# Side-chain changes in a minibinder against UPF0251 protein HPP69_07815

The target is UPF0251 protein HPP69_07815.

Target sequence: MPRPKKPRHCGCNMQGQAFKPSGTPLSRLEHISLEQDELEALKLGDYDGLTQEEAGQKMGVSRGTVQRLLNSARKKVARALFARAALILK

Starting minibinder: SSAMEEFDRKMQEAFDRFRSSGESKEAEEEAKRFLYEAGEEVLEKMRENGEISTAQYEAVKNIVDAKRRSASLVSLAIIFMIAVLHAISS

In silico complex, binder last:
Amino acid sequence: MPRPKKPRHCGCNMQGQAFKPSGTPLSRLEHISLEQDELEALKLGDYDGLTQEEAGQKMGVSRGTVQRLLNSARKKVARALFARAALILK
Amino acid sequence: SSAMEEFDRKMQEAFDRFRSSGESKEAEEEAKRFLYEAGEEVLEKMRENGEISTAQYEAVKNIVDAKRRSASLVSLAIIFMIAVLHAISS
């Protein structure tokens, strides 16, 4: 069963923000989308310093899911910065 | 938004410096120093503009300083990105 993408309208103020290189219009940059669960994993793991088990407990997902989210999120940030792409927060 | 644009520019410059300096361990440490100084400057401007309180600024500074030596260039960028996002969502 496919999981449709749906917007989050629960009062989150970070959606739609972007980190991008200056000097190039956003329409001409590669867009790399950072999902809300990926951003949450980065905050809990890399910013707050929680273990993957601790972050999983807070997120309601397994430790393995946190590991996959962190790996994906870190690669996206690195690619955006090294390739000068736009990082779009979903 | 002016602080966010300045942060984007400084972050890209840090990575440009790293790439142009041969991506050695020494180049990474210099890029990290540059990014740390730039991120602190952006956060200080946000404090001066009233976008964050002095207490919020000090809390972020404590997190950054605790992780500064051990963080990779990408990890340091992630920490500052989350700090800036947290500040503008408050």

All structures and binding outcomes here are computational predictions, and none has been measured.

## Trial 1: proline in place of Ala77

The starting design is the first reference. Its Ala77, in helix 4, only grazes target Leu81. The variant underperforms by a large margin in silico, and no reliable binding arrangement emerges. Proline lacks a backbone amide hydrogen, so it probably distorts a helix that supplies much of the interface.

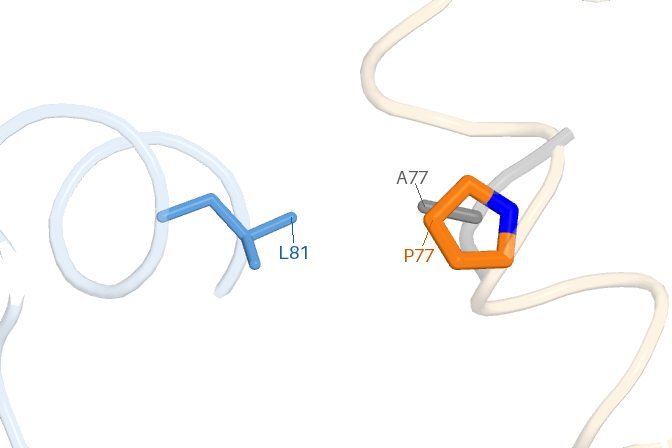
Proline in place of Ala77, overlaid on the reference pose beside target Leu81, with the old side chain gray, the new one orange and target residues blue. Throughout, dashed lines are the polar contacts of just the one model drawn; the discussion ignores those that don't recur across predictions.

## Trial 2: valine in place of Phe15, methionine in place of Lys67, valine in place of Ile79, glutamine in place of Ile88

Phe15 in binder helix 1 lies against target Leu81 and Phe82, while Lys67 in helix 3 skims target Asp46, Tyr47 and Gly49. In helix 4, Ile79 meets target Tyr47 and Ile88 meets target Gln17. In silico, the combination greatly underperforms the reference. Val15 keeps both partners, but Val79 and Gln88 make only marginal contact and Met67 makes none consistently. Reduced hydrophobic burial is a plausible cost, though no single mutation can be blamed.

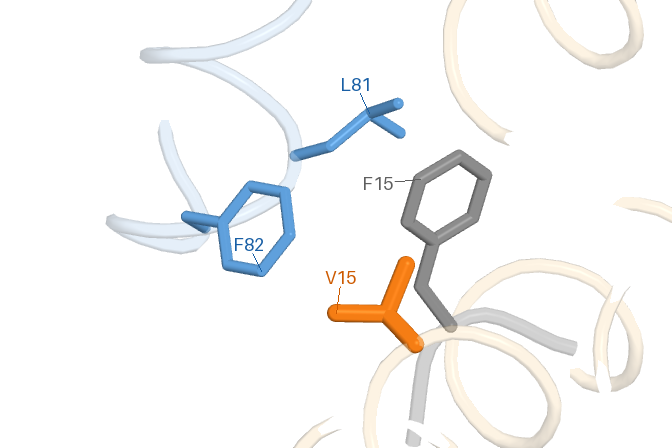
Valine in place of Phe15, with target Leu81 and Phe82.

## Trial 3: arginine in place of Ser75

Ser75, in binder helix 4, has no persistent partner on the target. This variant outperforms the reference in silico and replaces it. Arg75 lies along target Asp46 and Arg74 and forms a salt bridge with the aspartate. That pairing apparently outweighs any repulsion from the neighboring target arginine.

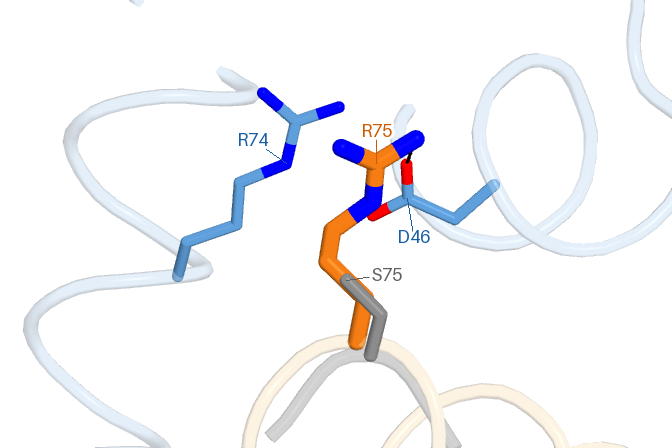
Arginine in place of Ser75, with target Asp46 and Arg74.

## Trial 4: serine in place of Gln12, valine in place of Ile78, leucine in place of Met81, serine in place of Ile88

Gln12 in binder helix 1 hydrogen-bonds to the target's Leu81 backbone and touches its Arg84. In helix 4, Ile78 nestles against target Leu42, Arg74 and Val77, Met81 meets target Phe19, and Ile88 grazes target Gln17. The set underperforms severely in silico. Ser12 loses the hydrogen bond, Val78 trades target Arg74 for Asp46, and Ser88 remains peripheral. Leu81 of the binder keeps target Phe19, but binder Met4 and Leu85 lose it, suggesting looser packing around that ring.

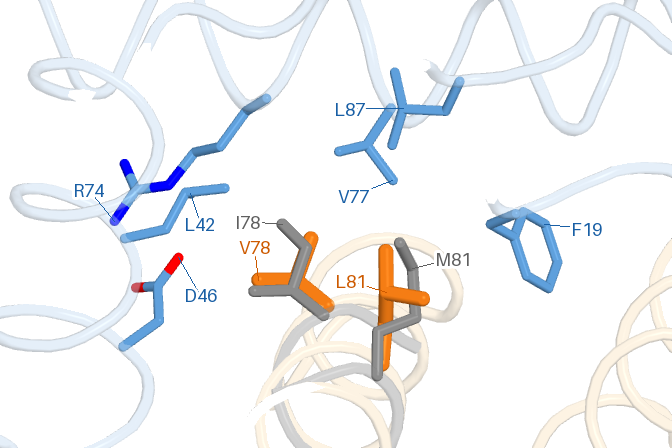
Valine in place of Ile78 and leucine in place of Met81, with target Phe19, Leu42, Asp46, Arg74 and Val77.

## Trial 5: valine in place of Ile63

Ile63, in binder helix 3, rests on target Tyr47. The variant performs about as well as the reference in silico and is not kept. Valine still reaches the ring, so isoleucine's extra carbon seems dispensable.

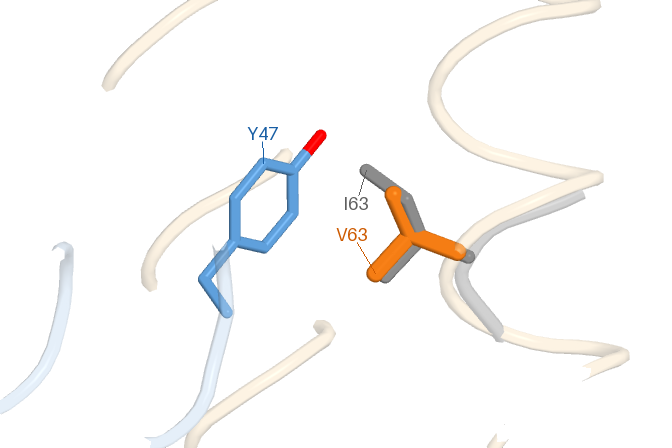
Valine in place of Ile63, with target Tyr47.

## Trial 6: lysine in place of Met4, serine in place of Arg9, alanine in place of Gln12, valine in place of Ile63

In binder helix 1, Met4 touches target Phe19, Arg9 brushes target Ser22, and Gln12 engages target Leu81 and Arg84. Ile63 still meets target Tyr47. Together the mutations outperform the reference in silico, and all four are carried forward.

Lys4 keeps target Phe19 and hydrogen-bonds to the target's Ala18 backbone, Ser9 hydrogen-bonds to target Ser22, and Ala12 meets target Pro21. Val63 retains its contact and is neutral alone, so the gain probably comes from helix 1, whose three mutations cannot be separated.

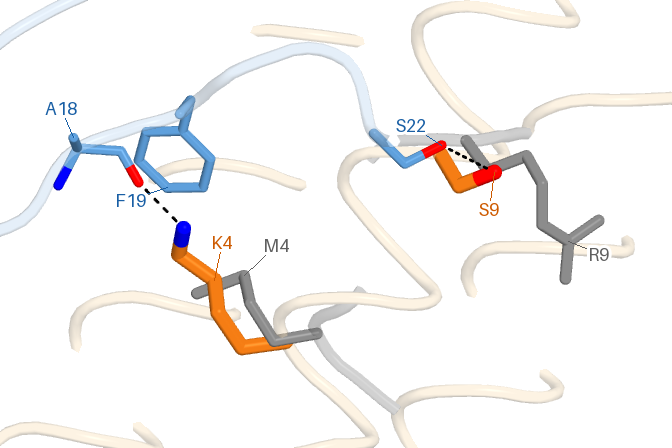
Lysine in place of Met4 and serine in place of Arg9, with target Ala18, Phe19 and Ser22.

## Trial 7: phenylalanine in place of Asp8

Asp8, in binder helix 1, lies against target Phe19. Outperforming the reference in silico, the variant becomes the new one. Phe8 spreads across target Phe19, Lys20, Pro21, Ala80, Leu81 and Arg84, while binder Glu5 gains a salt bridge to target Lys20 and a backbone hydrogen bond with target Ser22. An aromatic ring likely suits this largely nonpolar pocket better than a carboxylate, which is costly to bury.

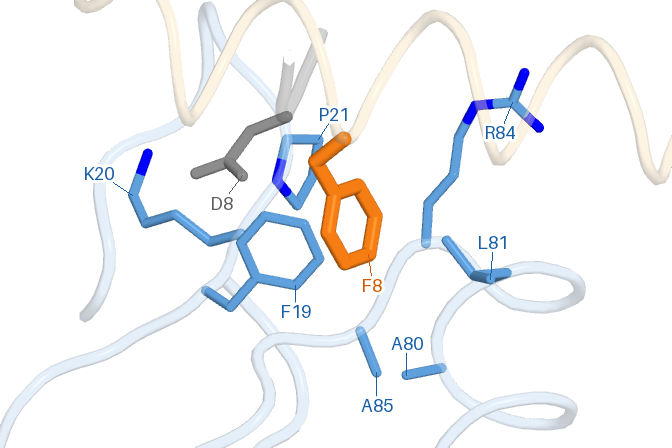
Phenylalanine in place of Asp8, among target Phe19, Lys20, Pro21, Ala80, Leu81 and Arg84.

## Trial 8: lysine in place of Phe8, tyrosine in place of Ser9, tyrosine in place of Arg19

Along binder helix 1, Phe8 fills its pocket, Ser9 hydrogen-bonds to target Ser22, and Arg19 leans on target Phe82. The variant markedly underperforms in silico, so the reference stands. The binder shifts position, with Lys8 reaching only target Phe19 and the Ala18 backbone. Tyr19 keeps its partner, but Tyr9 loses the hydrogen bonds and binder Glu5 its salt bridge. Emptying the pocket probably contributes.

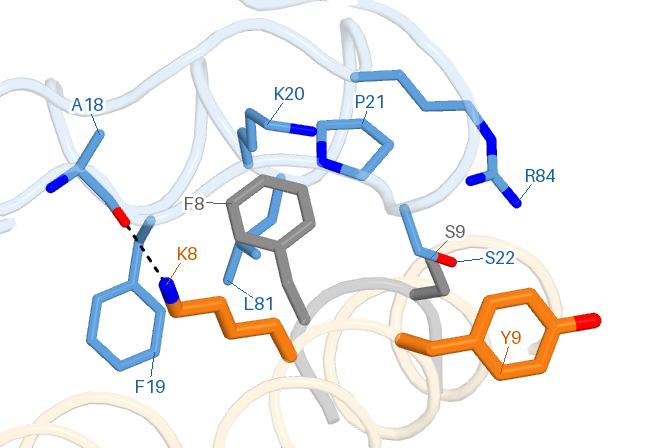
Lysine in place of Phe8 and tyrosine in place of Ser9, with the target's Ala18 to Ser22, Leu81 and Arg84.

## Trial 9: arginine in place of Glu5, isoleucine in place of Phe8, glutamate in place of Asp16, arginine in place of Lys67

Binder Glu5 and Asp16 pair with target Lys20 and Arg84 respectively, Phe8 occupies the pocket, and Lys67 skims the target from Asp46 to Gly49. Here the design underperforms heavily in silico. Glu16 preserves its salt bridge and Arg67 adds backbone hydrogen bonds. However, Arg5 disengages, Ile8 reaches only target Phe19 and Lys20, and binder Ser9 loses its hydrogen bonds. Charge reversal and an underfilled pocket are both plausible causes.

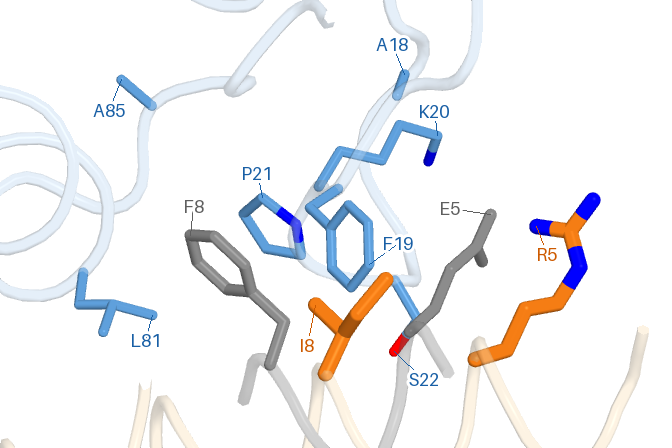
Isoleucine in place of Phe8 and arginine in place of Glu5, with the target's Ala18 to Ser22 and Leu81.

## Trial 10: arginine in place of Lys67

Lys67, in binder helix 3, only lightly touches the target from Asp46 to Gly49. In silico, the variant roughly matches the reference, which is retained. Arg67 hydrogen-bonds to the backbone of target Asp46, Tyr47 and Asp48, while binder Leu85 loses target Leu89. The new bonds may merely replace bonds to water.

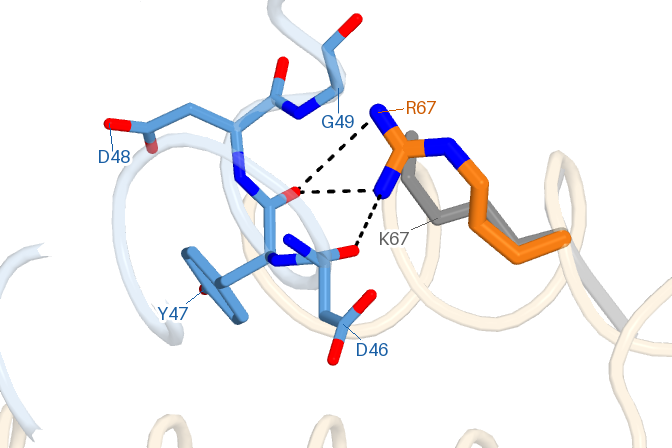
Arginine in place of Lys67, with target Asp46, Tyr47, Asp48 and Gly49.

## Trial 11: leucine in place of Ser9, leucine in place of Glu13, tryptophan in place of Ala83

Binder Ser9 hydrogen-bonds to target Ser22. Glu13 in helix 1 grazes target Arg84, and Ala83 in helix 4 grazes target Tyr47. This combination underperforms substantially in silico. Leu9 touches target Pro21 and Ser22 without hydrogen bonding, and Leu13 and Trp83 stay marginal. Binder Phe8 and Leu85 also lose target Ala80 and Met14 respectively. The added bulk seems to sacrifice polar bonds while burying little.

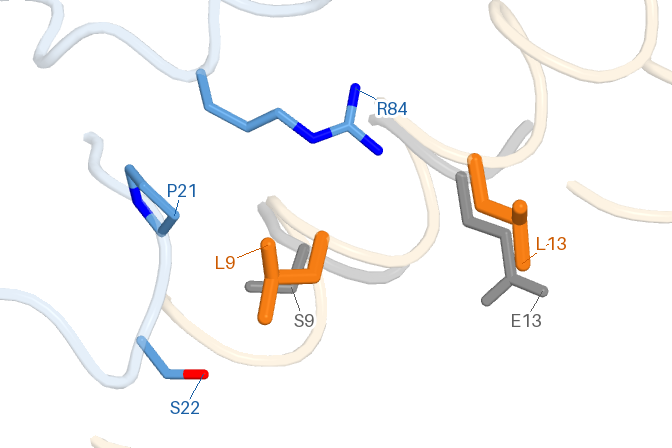
Leucine in place of Ser9 and of Glu13, with target Pro21, Ser22 and Arg84.

## Trial 12: asparagine in place of Ile88

Ile88, near the end of binder helix 4, just reaches target Gln17. Performance in silico is essentially unchanged, and the mutation is set aside. Asn88 makes the same glancing contact, suggesting that this position need not be hydrophobic.

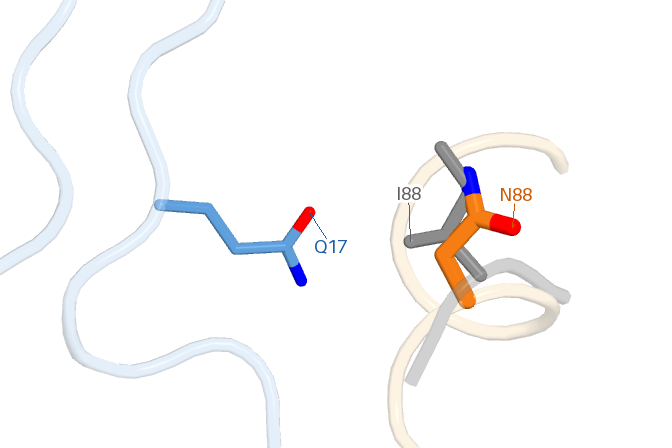
Asparagine in place of Ile88, with target Gln17.

## Trial 13: lysine in place of Phe8, asparagine in place of Lys67, asparagine in place of Arg75, tyrosine in place of Ile82

Binder Phe8 fills the pocket, Lys67 is peripheral, and Arg75 pairs with target Asp46. Ile82, in helix 4, sits against target Leu42, Lys43 and Tyr47. The variant underperforms drastically in silico and yields no dependable model of the complex. Its contacts therefore cannot be read, but removing both the pocket ring and the salt bridge probably undermines two anchors at once.

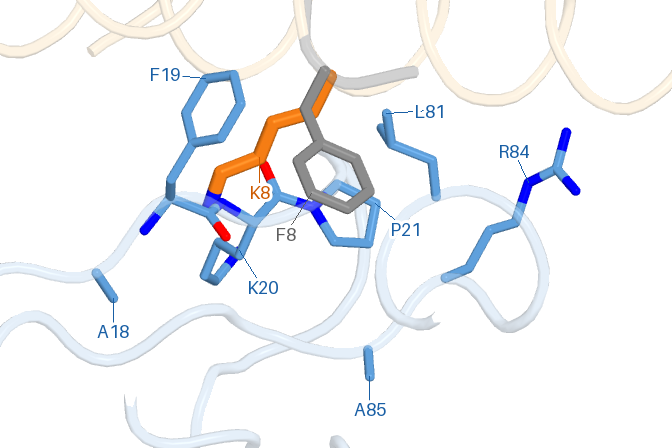
Lysine in place of Phe8, overlaid on the reference pose near target Phe19, Lys20, Pro21, Leu81 and Arg84.

## Trial 14: tyrosine in place of Lys4, Glu5 and Met11

In binder helix 1, Lys4 hydrogen-bonds to the target's Ala18 backbone, Glu5 pairs with target Lys20, and Met11 touches target Phe19 and Leu81. In silico, the triple mutant underperforms by a wide margin. The tyrosines preserve the packing, but the polar bonds of binder positions 4, 5 and 9 disappear, and Ile79 leaves target Tyr47. New packing elsewhere apparently cannot compensate.

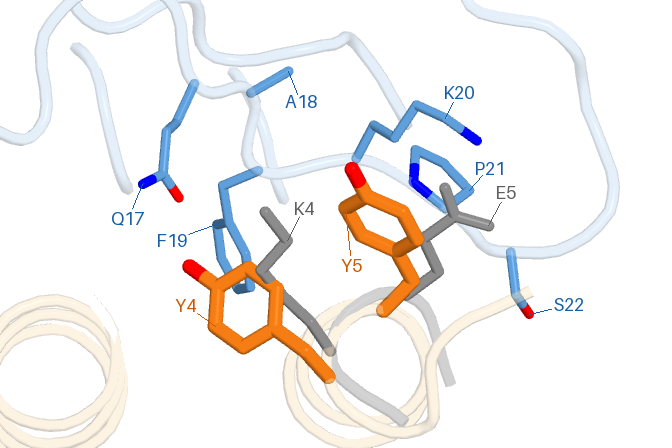
Tyrosine in place of Glu5 and of Lys4, along the target's Gln17 to Ser22.

## Trial 15: tyrosine in place of Ser1, asparagine in place of Glu6, valine in place of Arg19

The binder's terminal Ser1 makes no lasting contact. In helix 1, Glu6 brushes target Ser22 and Arg19 rests on target Phe82. The variant underperforms the reference in silico. Tyr1 reaches target Ser22, Asn6 and Val19 keep their predecessors' partners, and binder Glu5 loses its backbone hydrogen bond. These modest changes do not clearly explain the decline.

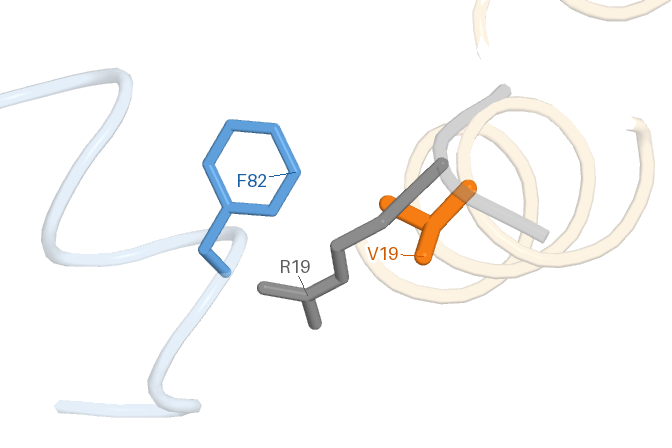
Valine in place of Arg19, with target Phe82.

## Trial 16: phenylalanine in place of Lys4, leucine in place of Glu6, arginine in place of Ala12

Binder Lys4 engages target Ala18 and Phe19, Glu6 skims target Ser22, and Ala12 fits against target Leu81 and Arg84. This design strongly underperforms in silico. Phe4 touches target Gln17 and Phe19 but loses the hydrogen bond, and Leu6 stays peripheral. Arg12 hydrogen-bonds to the target's Ala83 backbone, yet binder Phe8 loses target Arg84 and Glu5 loses target Ser22. The long arginine may crowd the pocket.

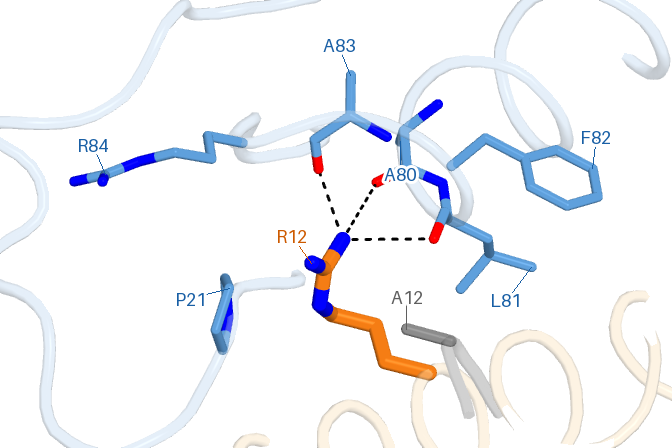
Arginine in place of Ala12, with target Pro21 and Ala80 to Arg84.

## Trial 17: alanine in place of Met11, lysine in place of Glu26, arginine in place of Lys67

Binder Met11 touches target Phe19 and Leu81, Glu26 in helix 2 has no regular partner, and Lys67 skims the target around Tyr47. The variant outperforms the reference in silico, and all three mutations are adopted.

Ala11 keeps only target Leu81, Lys26 remains unengaged, and Arg67 hydrogen-bonds to the backbone of target Tyr47 and Asp48. Binder Val74 also gains target Arg74. Since Arg67 is neutral alone, a smaller residue beside Phe8 may help, but the contacts leave the cause unsettled.

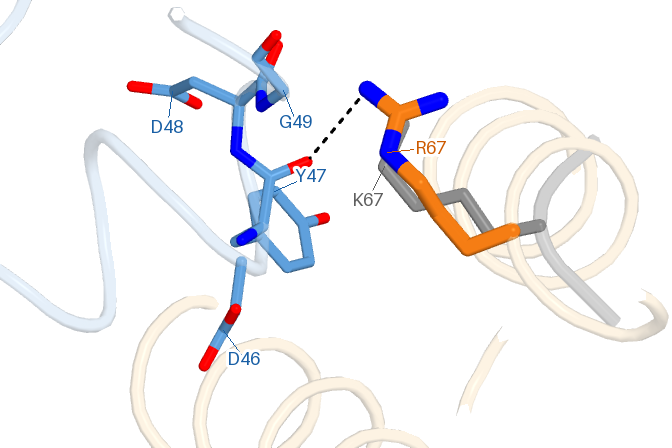
Arginine in place of Lys67, beside the target's Asp46 to Gly49.

## Trial 18: glutamine in place of Glu5, asparagine in place of Ile79, arginine in place of Leu85

Binder Glu5 pairs with target Lys20. In helix 4, Ile79 meets target Tyr47, and Leu85 meets target Met14 and Leu89. The set underperforms sharply in silico. Gln5 touches the lysine without a salt bridge, Asn79 retains only slight contact, and Arg85 moves to target Leu39. Losing a charge pair alongside hydrophobic packing probably explains the drop.

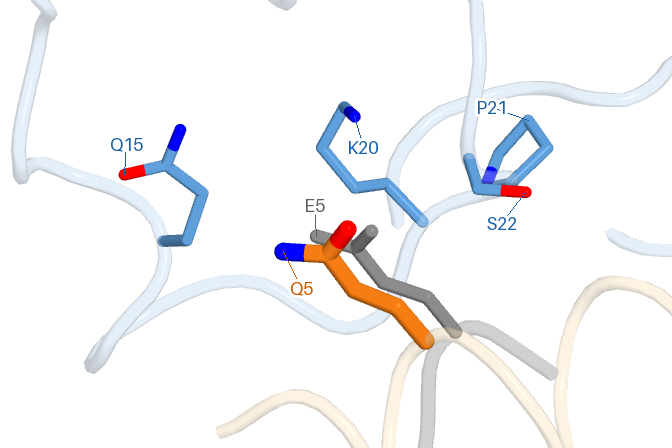
Glutamine in place of Glu5, with target Gln15, Lys20, Pro21 and Ser22.

## Trial 19: phenylalanine in place of Ala12

Ala12, one helical turn from binder Phe8, touches target Leu81 and Arg84. In silico, the mutation underperforms the reference and is dropped. Phe12 additionally reaches target Lys20, Pro21 and Ala80, but binder Phe8 loses target Pro21 and Glu5 loses its salt bridge. The two rings appear to compete for one pocket.

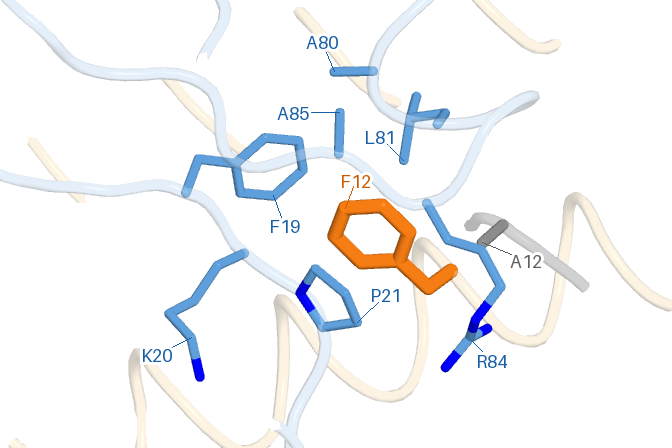
Phenylalanine in place of Ala12, among target Phe19, Lys20, Pro21, Ala80, Leu81 and Arg84.

## The final design and what the predictions favor

The best design comes from trial 17. It far outperforms the start in silico, with a confidently predicted interface, and carries Lys4, Phe8, Ser9, Ala11, Ala12, Lys26, Val63, Arg67 and Arg75.

Final sequence: SSAKEEFFSKAAEAFDRFRSSGESKKAEEEAKRFLYEAGEEVLEKMRENGEISTAQYEAVKNVVDARRRSASLVRLAIIFMIAVLHAISS

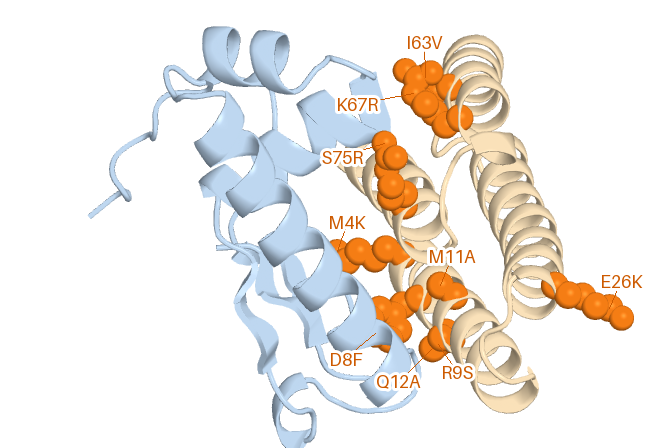
The final complex, with the target pale blue, the binder pale orange and side chains differing from the start as orange spheres.

The clearest preferences, each isolated by a single mutation, are for phenylalanine at binder position 8, in the pocket lined by target Phe19, Pro21 and Leu81, and arginine at 75, opposite target Asp46. Alanine is favored over phenylalanine at 12.

Evidence from combined mutations is less certain. It favors a small residue at binder position 11, an acid at 5 facing target Lys20, and hydrogen-bonding side chains at 4 and 9, which meet target Gln17 and Ser22 in the final model. It also supports keeping the hydrophobic contacts: Phe15 against target Leu81 and Phe82, Ile78 against target Leu42 and Val77, Ile79 and Ile82 against target Tyr47, Met81 against target Phe19, and Leu85 against target Met14 and Leu89. Binder positions 63, 67 and 88 tolerate the mutations tested singly.

The predictions disfavor proline within helix 4, lysine or isoleucine at binder position 8, bulky neighbors around that ring, and trading the polar bonds of helix 1 for extra hydrophobic surface.